# Nanobody mutations at the surface of a DUF1902 protein

The starting design is a 126-residue nanobody (VHH) that sits across strands and neighbouring helices of its target, a DUF1902 domain-containing protein from the Parcubacteria group.

Target: MENTPKKGQYRWLVFKKGEEWIAAALEFNIVEVGDDPKKVLYELEQSVRGYIEATSEIKDFRPQLVNQILNQSPEEEYEKLWYQLMERSQKREPVPSYVFDFGTRNLAVNA

Starting design: EVQLVESGGGVVQPGGSLRLSCAASGFTFDFHNMYWYRQAAGIERELIASISDGGTTKYVDSVKGRFTISRDNSENTMYLQMNSLRAEDTGLYYCAKLYGAPDDPDPVPDPSLLVWGQGTLVTVSS

Here is the predicted structure of the unmutated complex.
């Protein structure tokens, strides 16, 4: 999937590593960390929203820049966990206890 | 633990109305699309309505104009308002959520990836 400033989606996941909860948006490599998994997820959403809004202010938005900003290669740790969770879902296995939640979210475009 | 609990089913005459509820827990309700399915006797479950995490709704043609899906994210609850009910609407109504990412922006979910409630029975008869 290729994101543009007007259309796309991102994969998100929230998991515990050590004593902390990590929320990550994979296509942007945006990460929030804290001690409350619901709070870090909403902070992640706010960070993603701010990131997308900032890209709307970039003039001369060339294709190479779009990929650097909106279609980053995810950090390997997060993408490996994503595919593990997708595989478990296909087998109808429970989410591991160290994972709070995961999913996709559409890029909201407010023109 | 994901839990989805439907309620509001019952017996109603043709032309009548019912409002179904789906109470959700164990996941971040605001961040997930939600779905209503129904199952008539001897038929596979069918998708009838969907509502995205942003509130965008879609309906199958057989219920469009009669049913309204909605959500209250502050109460972790999804609703189905059913008006102008017909005998053909009789069946078991399920709410559902998708575990994995949808593959495209027009999300018809893969049923093998859905988490289901127990269902609530709607009977439309005179």
């Amino acid at each position: 999937m290729e994101n543009t400033p007007k259309k796309g989606q991102y994969r998100w996941l929230v998991f515990k590593k050590g004593e902390e909860w990590i929320a990550a948006a994979l296509e942007f490599n945006i990460v929030e960390v804290g001690d409350d998994p619901k709070k870090v997820l909403y902070e992640l959403e706010q960070s993603v929203r701010g990131y997308i809004e900032a890209t709307s202010e970039i003039k001369d938005f060339r294709p190479q820049l779009v990929n650097q900003i909106l279609n980053q290669s995810p950090e390997e740790e997060y993408e490996k966990l994503w595919y593990q969770l997708m595989e478990r879902s296909q087998k109808r296995e429970p989410v591991p206890s160290y994972v709070f939640d995961f999913g996709t979210r559409n890029l909201a475009v407010n023109a | 633990e994901v839990q989805l609990v439907e309620s509001g089913g019952g017996v109603v005459q043709p032309g009548g109305s019912l409002r179904l509820s789906c109470a959700a827990s164990g996941f971040t309700f605001d961040f997930h699309n939600m779905y209503w399915y129904r199952q008539a006797a001897g038929i596979e479950r069918e998708l009838i309505a969907s509502i995205s995490d942003g509130g965008t709704t879609k309906y199958v043609d057989s219920v469009k104009g009669r049913f309204t899906i909605s959500r209250d994210n502050s109460e972790n609850t999804m609703y189905l308002q059913m008006n102008s009910l017909r005998a053909e609407d009789t069946g078991l109504y399920y709410c559902a959520k998708l575990y994995g990412a949808p593959d495209d922006p027009d999300p018809v979910p893969d049923p093998s990836l859905l988490v289901w409630g127990q269902g609530t029975l709607v009977t439309v008869s005179s």

All structures and outcomes here come from computational prediction of the binding interface, not from measurement. Numbering is sequential along each chain and follows no antibody scheme.

In the binder's CDR1, F31 lies against target W12, L41, Y42, E45 and R105, while binder T28 and H32 hydrogen-bond to target D101. In CDR2, D53 forms a salt bridge with target R105. CDR3 reaches target S89, R92, F102 and T104. Each variant is made from, and compared with, the template: the best design so far.

## F31W and Y99R

Binder F31 sits by target W12 and L41, and binder Y99 against target S89, V95 and F102. Mutating both is predicted to impair binding severely. No reliable pose emerges, so either the larger ring or the new charge could be responsible.

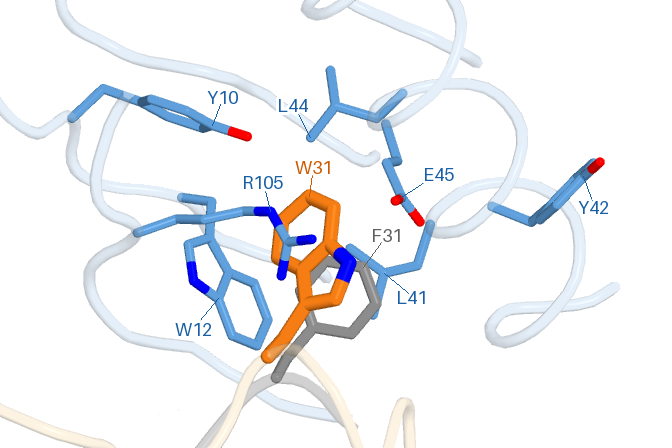
F31W near target W12, L41, E45 and R105, with the old side chain gray, the new one orange and target residues blue. Only one of the repeated predictions is pictured each time, with dashes for its possible hydrogen bonds; the text goes by what most predictions agree on, which may be fewer bonds.

## T28A and G100I

Binder T28 touches target L41 and D101, while binder G100 only grazes target M86, S89 and F102. The pair is expected to enhance affinity and enters the template.

A28 keeps the backbone hydrogen bond to target D101, and the new isoleucine meets target W82, F102 and G103. Binder A101 now rests on target W12 and pairs its backbone with target F102 and T104. Added nonpolar packing and strand pairing probably help, though neither mutation is tested alone.

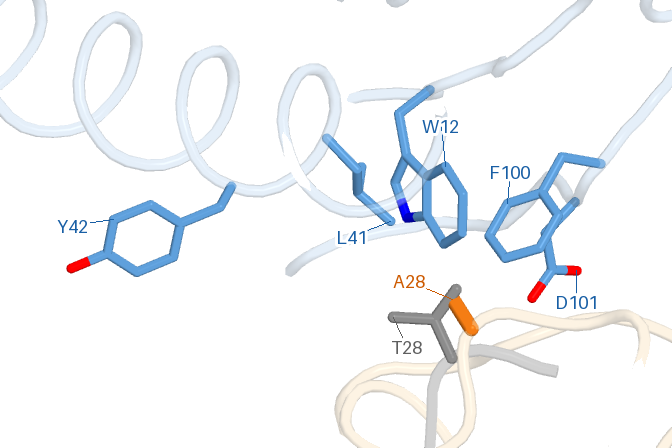
T28A beside target L41 and D101.

## D53S and D103A

Binder D53 pairs with target R105, and binder D103 runs along target T104, R105 and N106. Replacing both aspartates is predicted to improve binding, and both mutations carry forward. S53 has no stable partner, while A103 keeps the backbone pairing with target T104 and also touches target Q9. These contacts do not clearly explain a gain that comes despite a lost salt bridge.

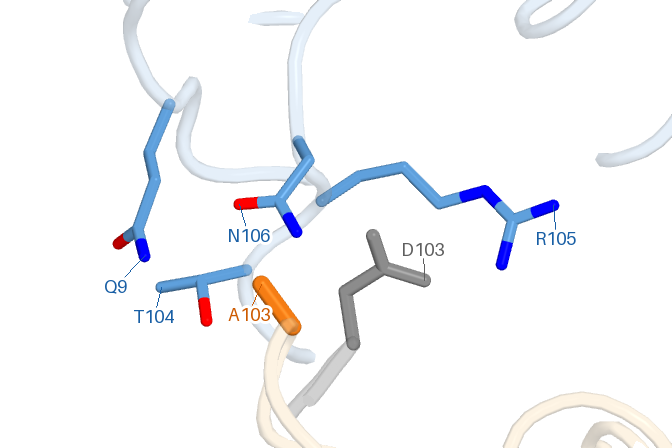
D103A beside target Q9, T104, R105 and N106.

## A101W

Binder A101 holds its methyl group against target W12 and its backbone against the target strand. Tryptophan here is expected to reduce affinity sharply. The binder can no longer be placed reliably, suggesting that the site has no room for an indole.

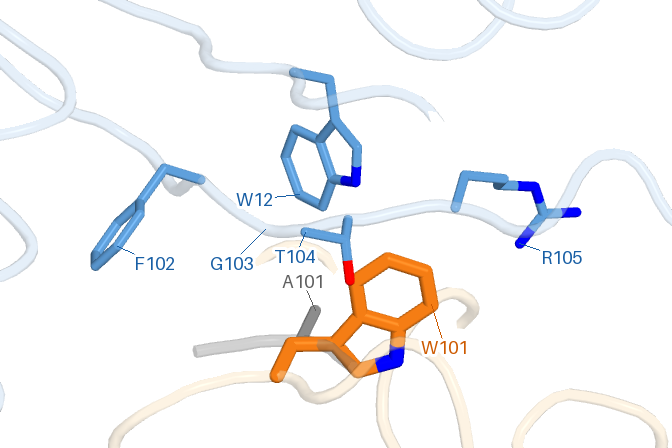
A101W among target W12, F102 and T104.

## P102I

Binder P102 only brushes target T104. With isoleucine, binding is predicted to improve, and this variant becomes the template. The contact stays marginal and does not explain the gain. Isoleucine may better suit an extended backbone between the strand-pairing binder residues 101 and 103.

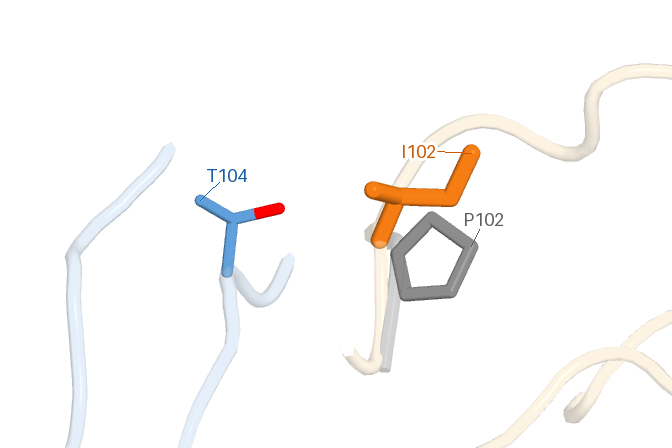
P102I next to target T104.

## G26A, F27L and Y99P

Binder G26 and F27 lightly touch the area around target F100, and binder Y99 now rests on target S89 and E93. Together the mutations are predicted to impair binding greatly, and no dependable pose results. Proline may distort the approach to the paired strand, but the CDR1 changes could also contribute.

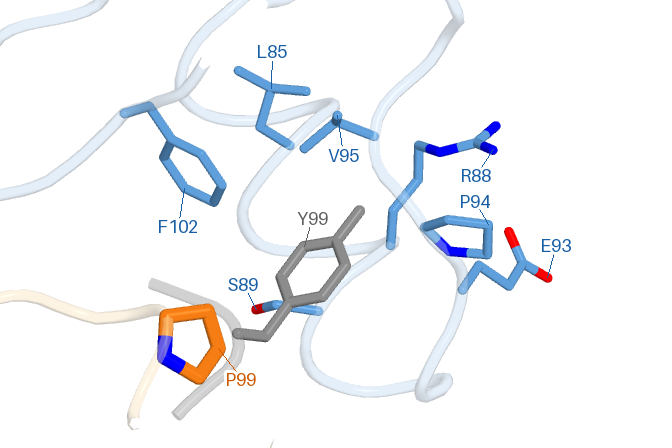
Y99P, laid onto the earlier design's pose, near target S89, E93, V95 and F102.

## D104L

Binder D104 hydrogen-bonds to target Q9 and N106. Leucine is expected to reduce affinity substantially. It makes only glancing contact with target N106, and a nonpolar side chain is probably a poor match for these amides.

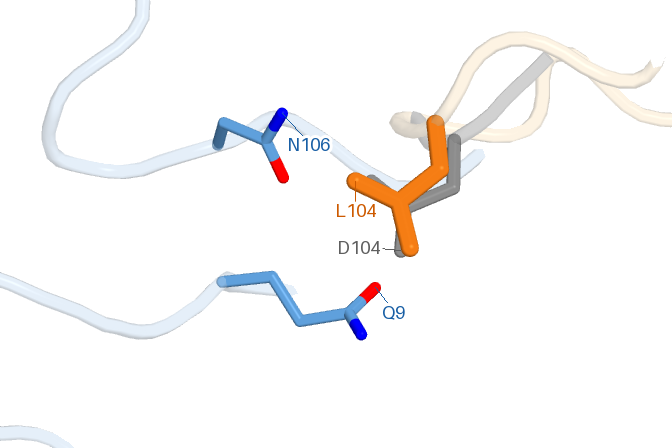
D104L beside target Q9 and N106.

## A103D and V108E

Binder A103 contacts target Q9 and T104 through N106, whereas binder V108 has no lasting contact. Predicted binding is about unchanged, so the template stays.

D103 forms a salt bridge with target R105, binder N76 gains a hydrogen bond to target K38, and binder E108 remains free. Losing the backbone pairing with target T104, and the bond from binder D104 to target Q9, may offset the gains.

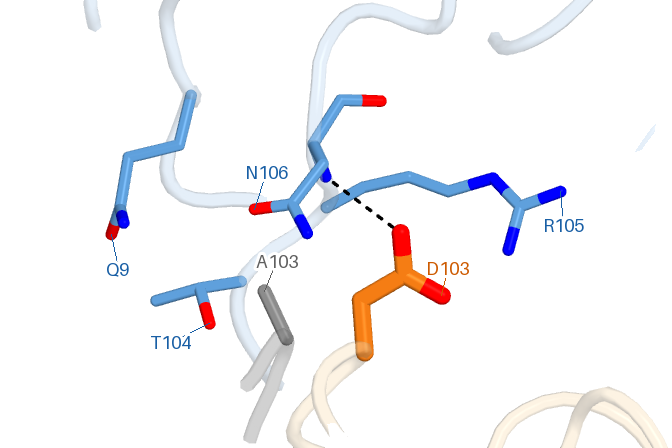
A103D alongside target Q9, T104, R105 and N106.

## P107Y and V108E

Neither P107 nor V108 of the binder consistently touches the target. The variant is expected to leave affinity much the same and is not kept. The new side chains also find no partner, which may explain the tolerance. Binder D104 loses its bond to target Q9 at no evident cost.

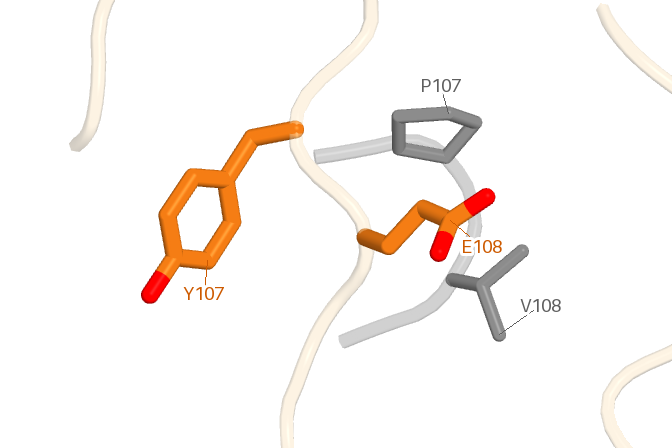
P107Y and V108E, with the old binder laid onto the new pose and no target residue close enough to draw.

## F31Y, I102P and A103D

Binder F31 contacts target W12, L41, E45 and R105, binder I102 skims target T104, and binder A103 pairs with that same threonine. The combination is predicted to impair binding.

Y31 trades packing against target E45 for a hydrogen bond, and binder P102 remains a marginal contact. Binder D103 bonds to target Q9, T104 and N106, while binder D104 loses target Q9. Undoing the favourable P102I is a plausible cause, although the mutations are not separated.

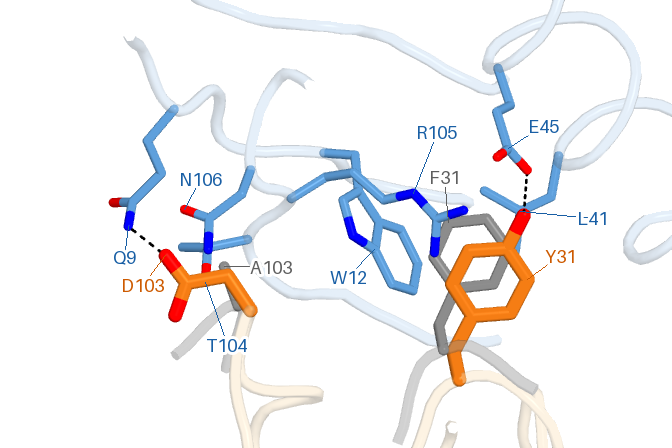
A103D and F31Y with target Q9, W12, E45 and R105.

## F27W

Binder F27 lies at the fringe of target K38, F100 and D101. Little change in affinity is expected from tryptophan, and the template keeps phenylalanine. The larger ring still only grazes target F100 and D101, so it probably buries little extra surface.

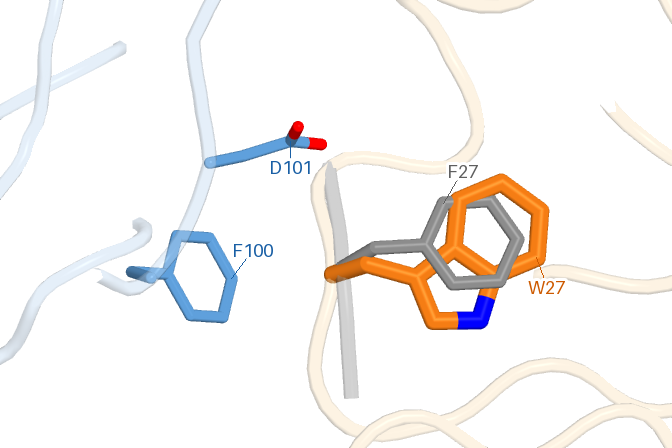
F27W near target F100 and D101.

## A101E

Binder A101 rests on target W12 and pairs with target F102 and T104. Glutamate is predicted to impair binding heavily. Of those contacts, only the pairing with target T104 survives, and binder A103 and D104 lose contacts too. A long, charged side chain likely fits poorly here and loosens the adjoining loop.

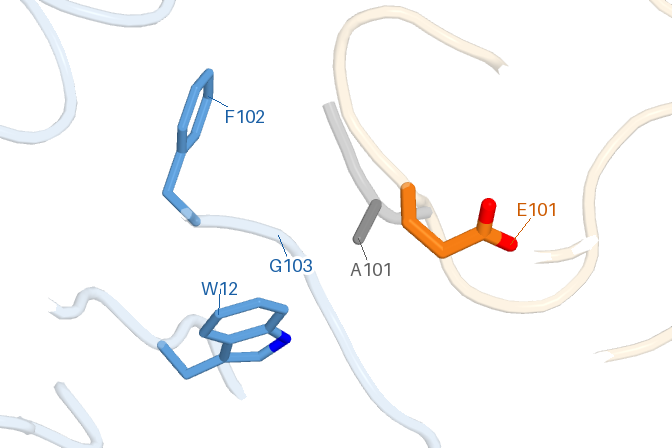
A101E by target W12, F102 and G103.

## V108E

Binder V108 has no regular target partner. On its own, V108E is expected to have essentially no effect on affinity and is not carried forward. Glutamate likewise makes no stable contact, consistent with a position outside the interface.

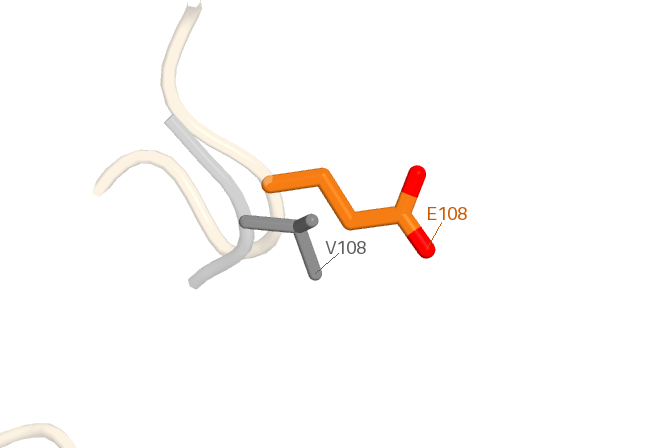
V108E, with no target residue near enough to show.

## Y99M and A103P

Binder Y99 lies on target S89 and E93, and binder A103 pairs with target T104. Binding is predicted to stay about level, leaving the template as it is. M99 contacts target S89, V95 and F102. Binder P103 still lies along target T104 through N106, but proline lacks an amide hydrogen and the backbone bonds disappear. Methionine's nonpolar packing may compensate.

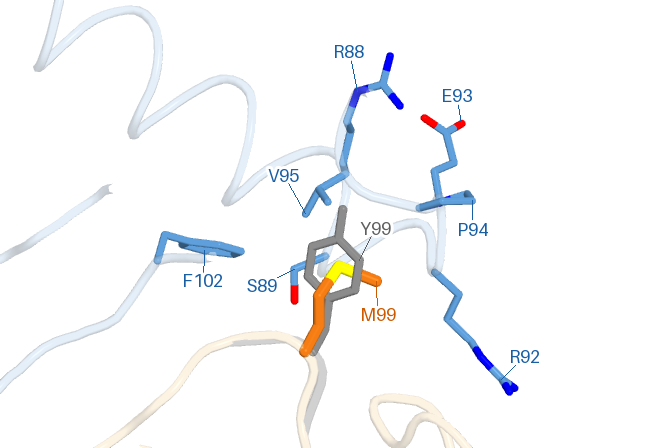
Y99M among target S89, E93, V95 and F102.

## A101V

Binder A101 presents just a methyl group to target W12. Valine is expected to reduce affinity greatly. It keeps that contact and the backbone pairing, and binder N76 gains a bond to target K38. However, binder F31 loses target E45 and binder D104 loses target Q9. As with tryptophan and glutamate, excess bulk is the likely problem, though the contacts alone do not explain so large an effect.

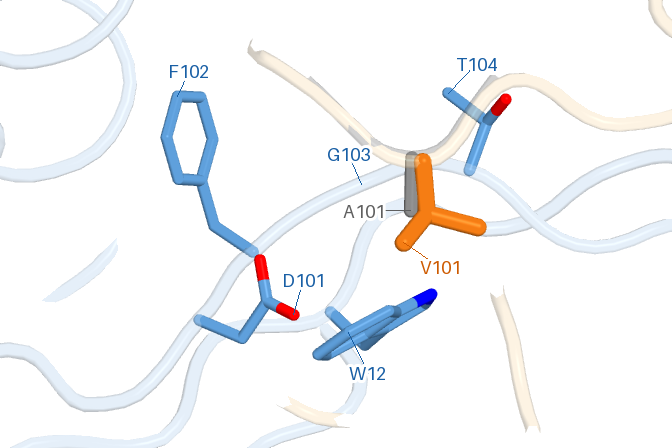
A101V against target W12, F102 and T104.

## L98N, A103D and P107Y

Binder L98 and P107 make no persistent target contact, while binder A103 touches target Q9 and T104 through N106. This variant is predicted to improve binding and becomes the template.

Binder D103 forms a salt bridge with target R105 and bonds to the backbone of target N106. Binder S53 also gains a hydrogen bond to target R105, while binder D104 loses target Q9. Binder N98 and Y107 find no partners. A103D and P107Y each appeared in neutral variants, so an indirect effect of L98N, or of the combination, is plausible.

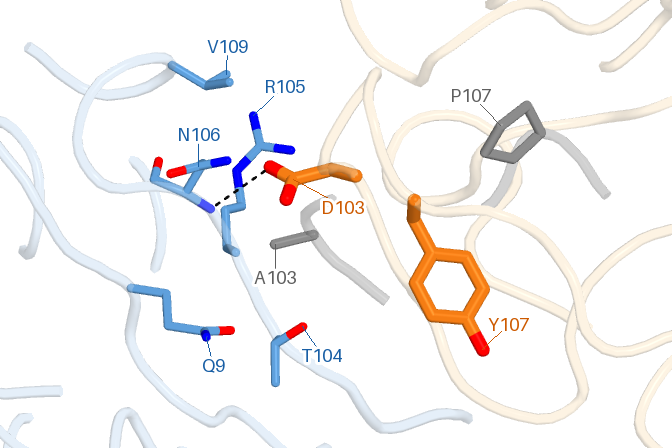
A103D and P107Y with target Q9, T104, R105 and N106.

## I102P and Y107V

Binder I102 touches target T104 only lightly, and binder Y107 has no stable contact. The pair is expected to reduce affinity markedly and is not kept. The new residues engage no further. Binder D103 gains a backbone bond to target N106, but binder S53 loses target R105. Proline at 102 again accompanies a loss, hinting at an effect on loop shape, though Y107V may share the responsibility.

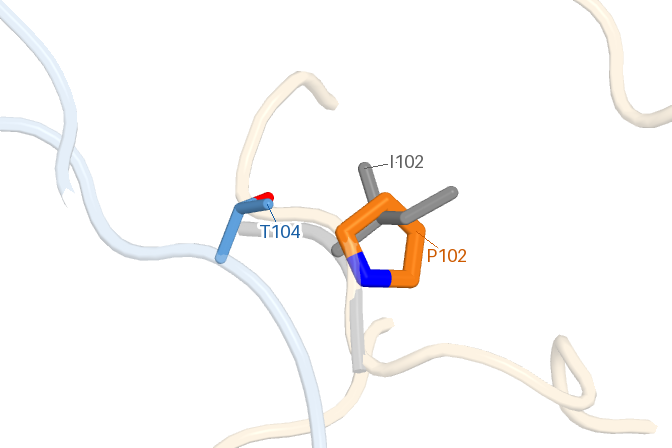
I102P beside target T104.

## The design with T28A, D53S, L98N, G100I, P102I and P107Y

The best design overall carries these mutations, with position 103 back at its original aspartate. Together they are expected to enhance affinity greatly over the start, and the interface is predicted with confidence.

Final design: EVQLVESGGGVVQPGGSLRLSCAASGFAFDFHNMYWYRQAAGIERELIASISSGGTTKYVDSVKGRFTISRDNSENTMYLQMNSLRAEDTGLYYCAKNYIAIDDPDYVPDPSLLVWGQGTLVTVSS

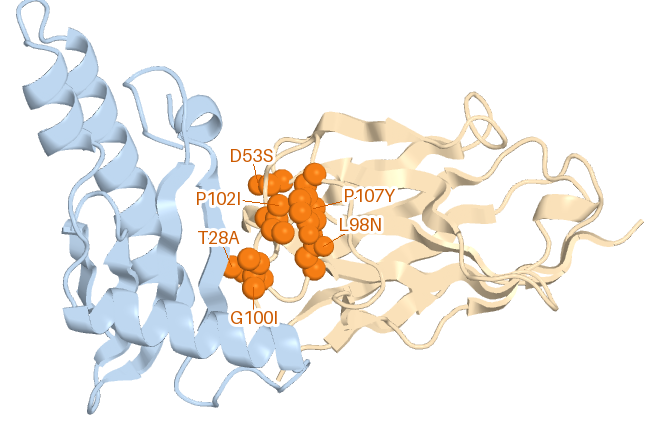
The whole final complex, with the target pale blue, the binder pale orange and side chains that differ from the start as orange spheres.

## What this target wants from a binder

The predictions favour a CDR3 that pairs with the target strand at F102 and T104. Binder position 101 is best left as alanine against target W12, since every larger residue tried fares far worse. On either side, the favoured binder has a nonpolar I100 against target M86, F102 and G103, and isoleucine rather than proline at 102.

Toward target Q9, R105 and N106, the surface is polar. Binder position 103 accepts alanine or aspartate, and serine at 53 can hydrogen-bond to target R105. At binder position 104, aspartate is strongly preferred to leucine, although its bond to target Q9 appears dispensable.

The favoured CDR1 keeps F31 against target W12 and L41, with binder A28 and H32 bonding to target D101. Binder position 99 appears to suit a large, uncharged side chain near target S89. The predictions offer no reward for enlarging binder F27 or charging V108, and they argue most clearly against bulk at 101, proline at 102 and leucine at 104.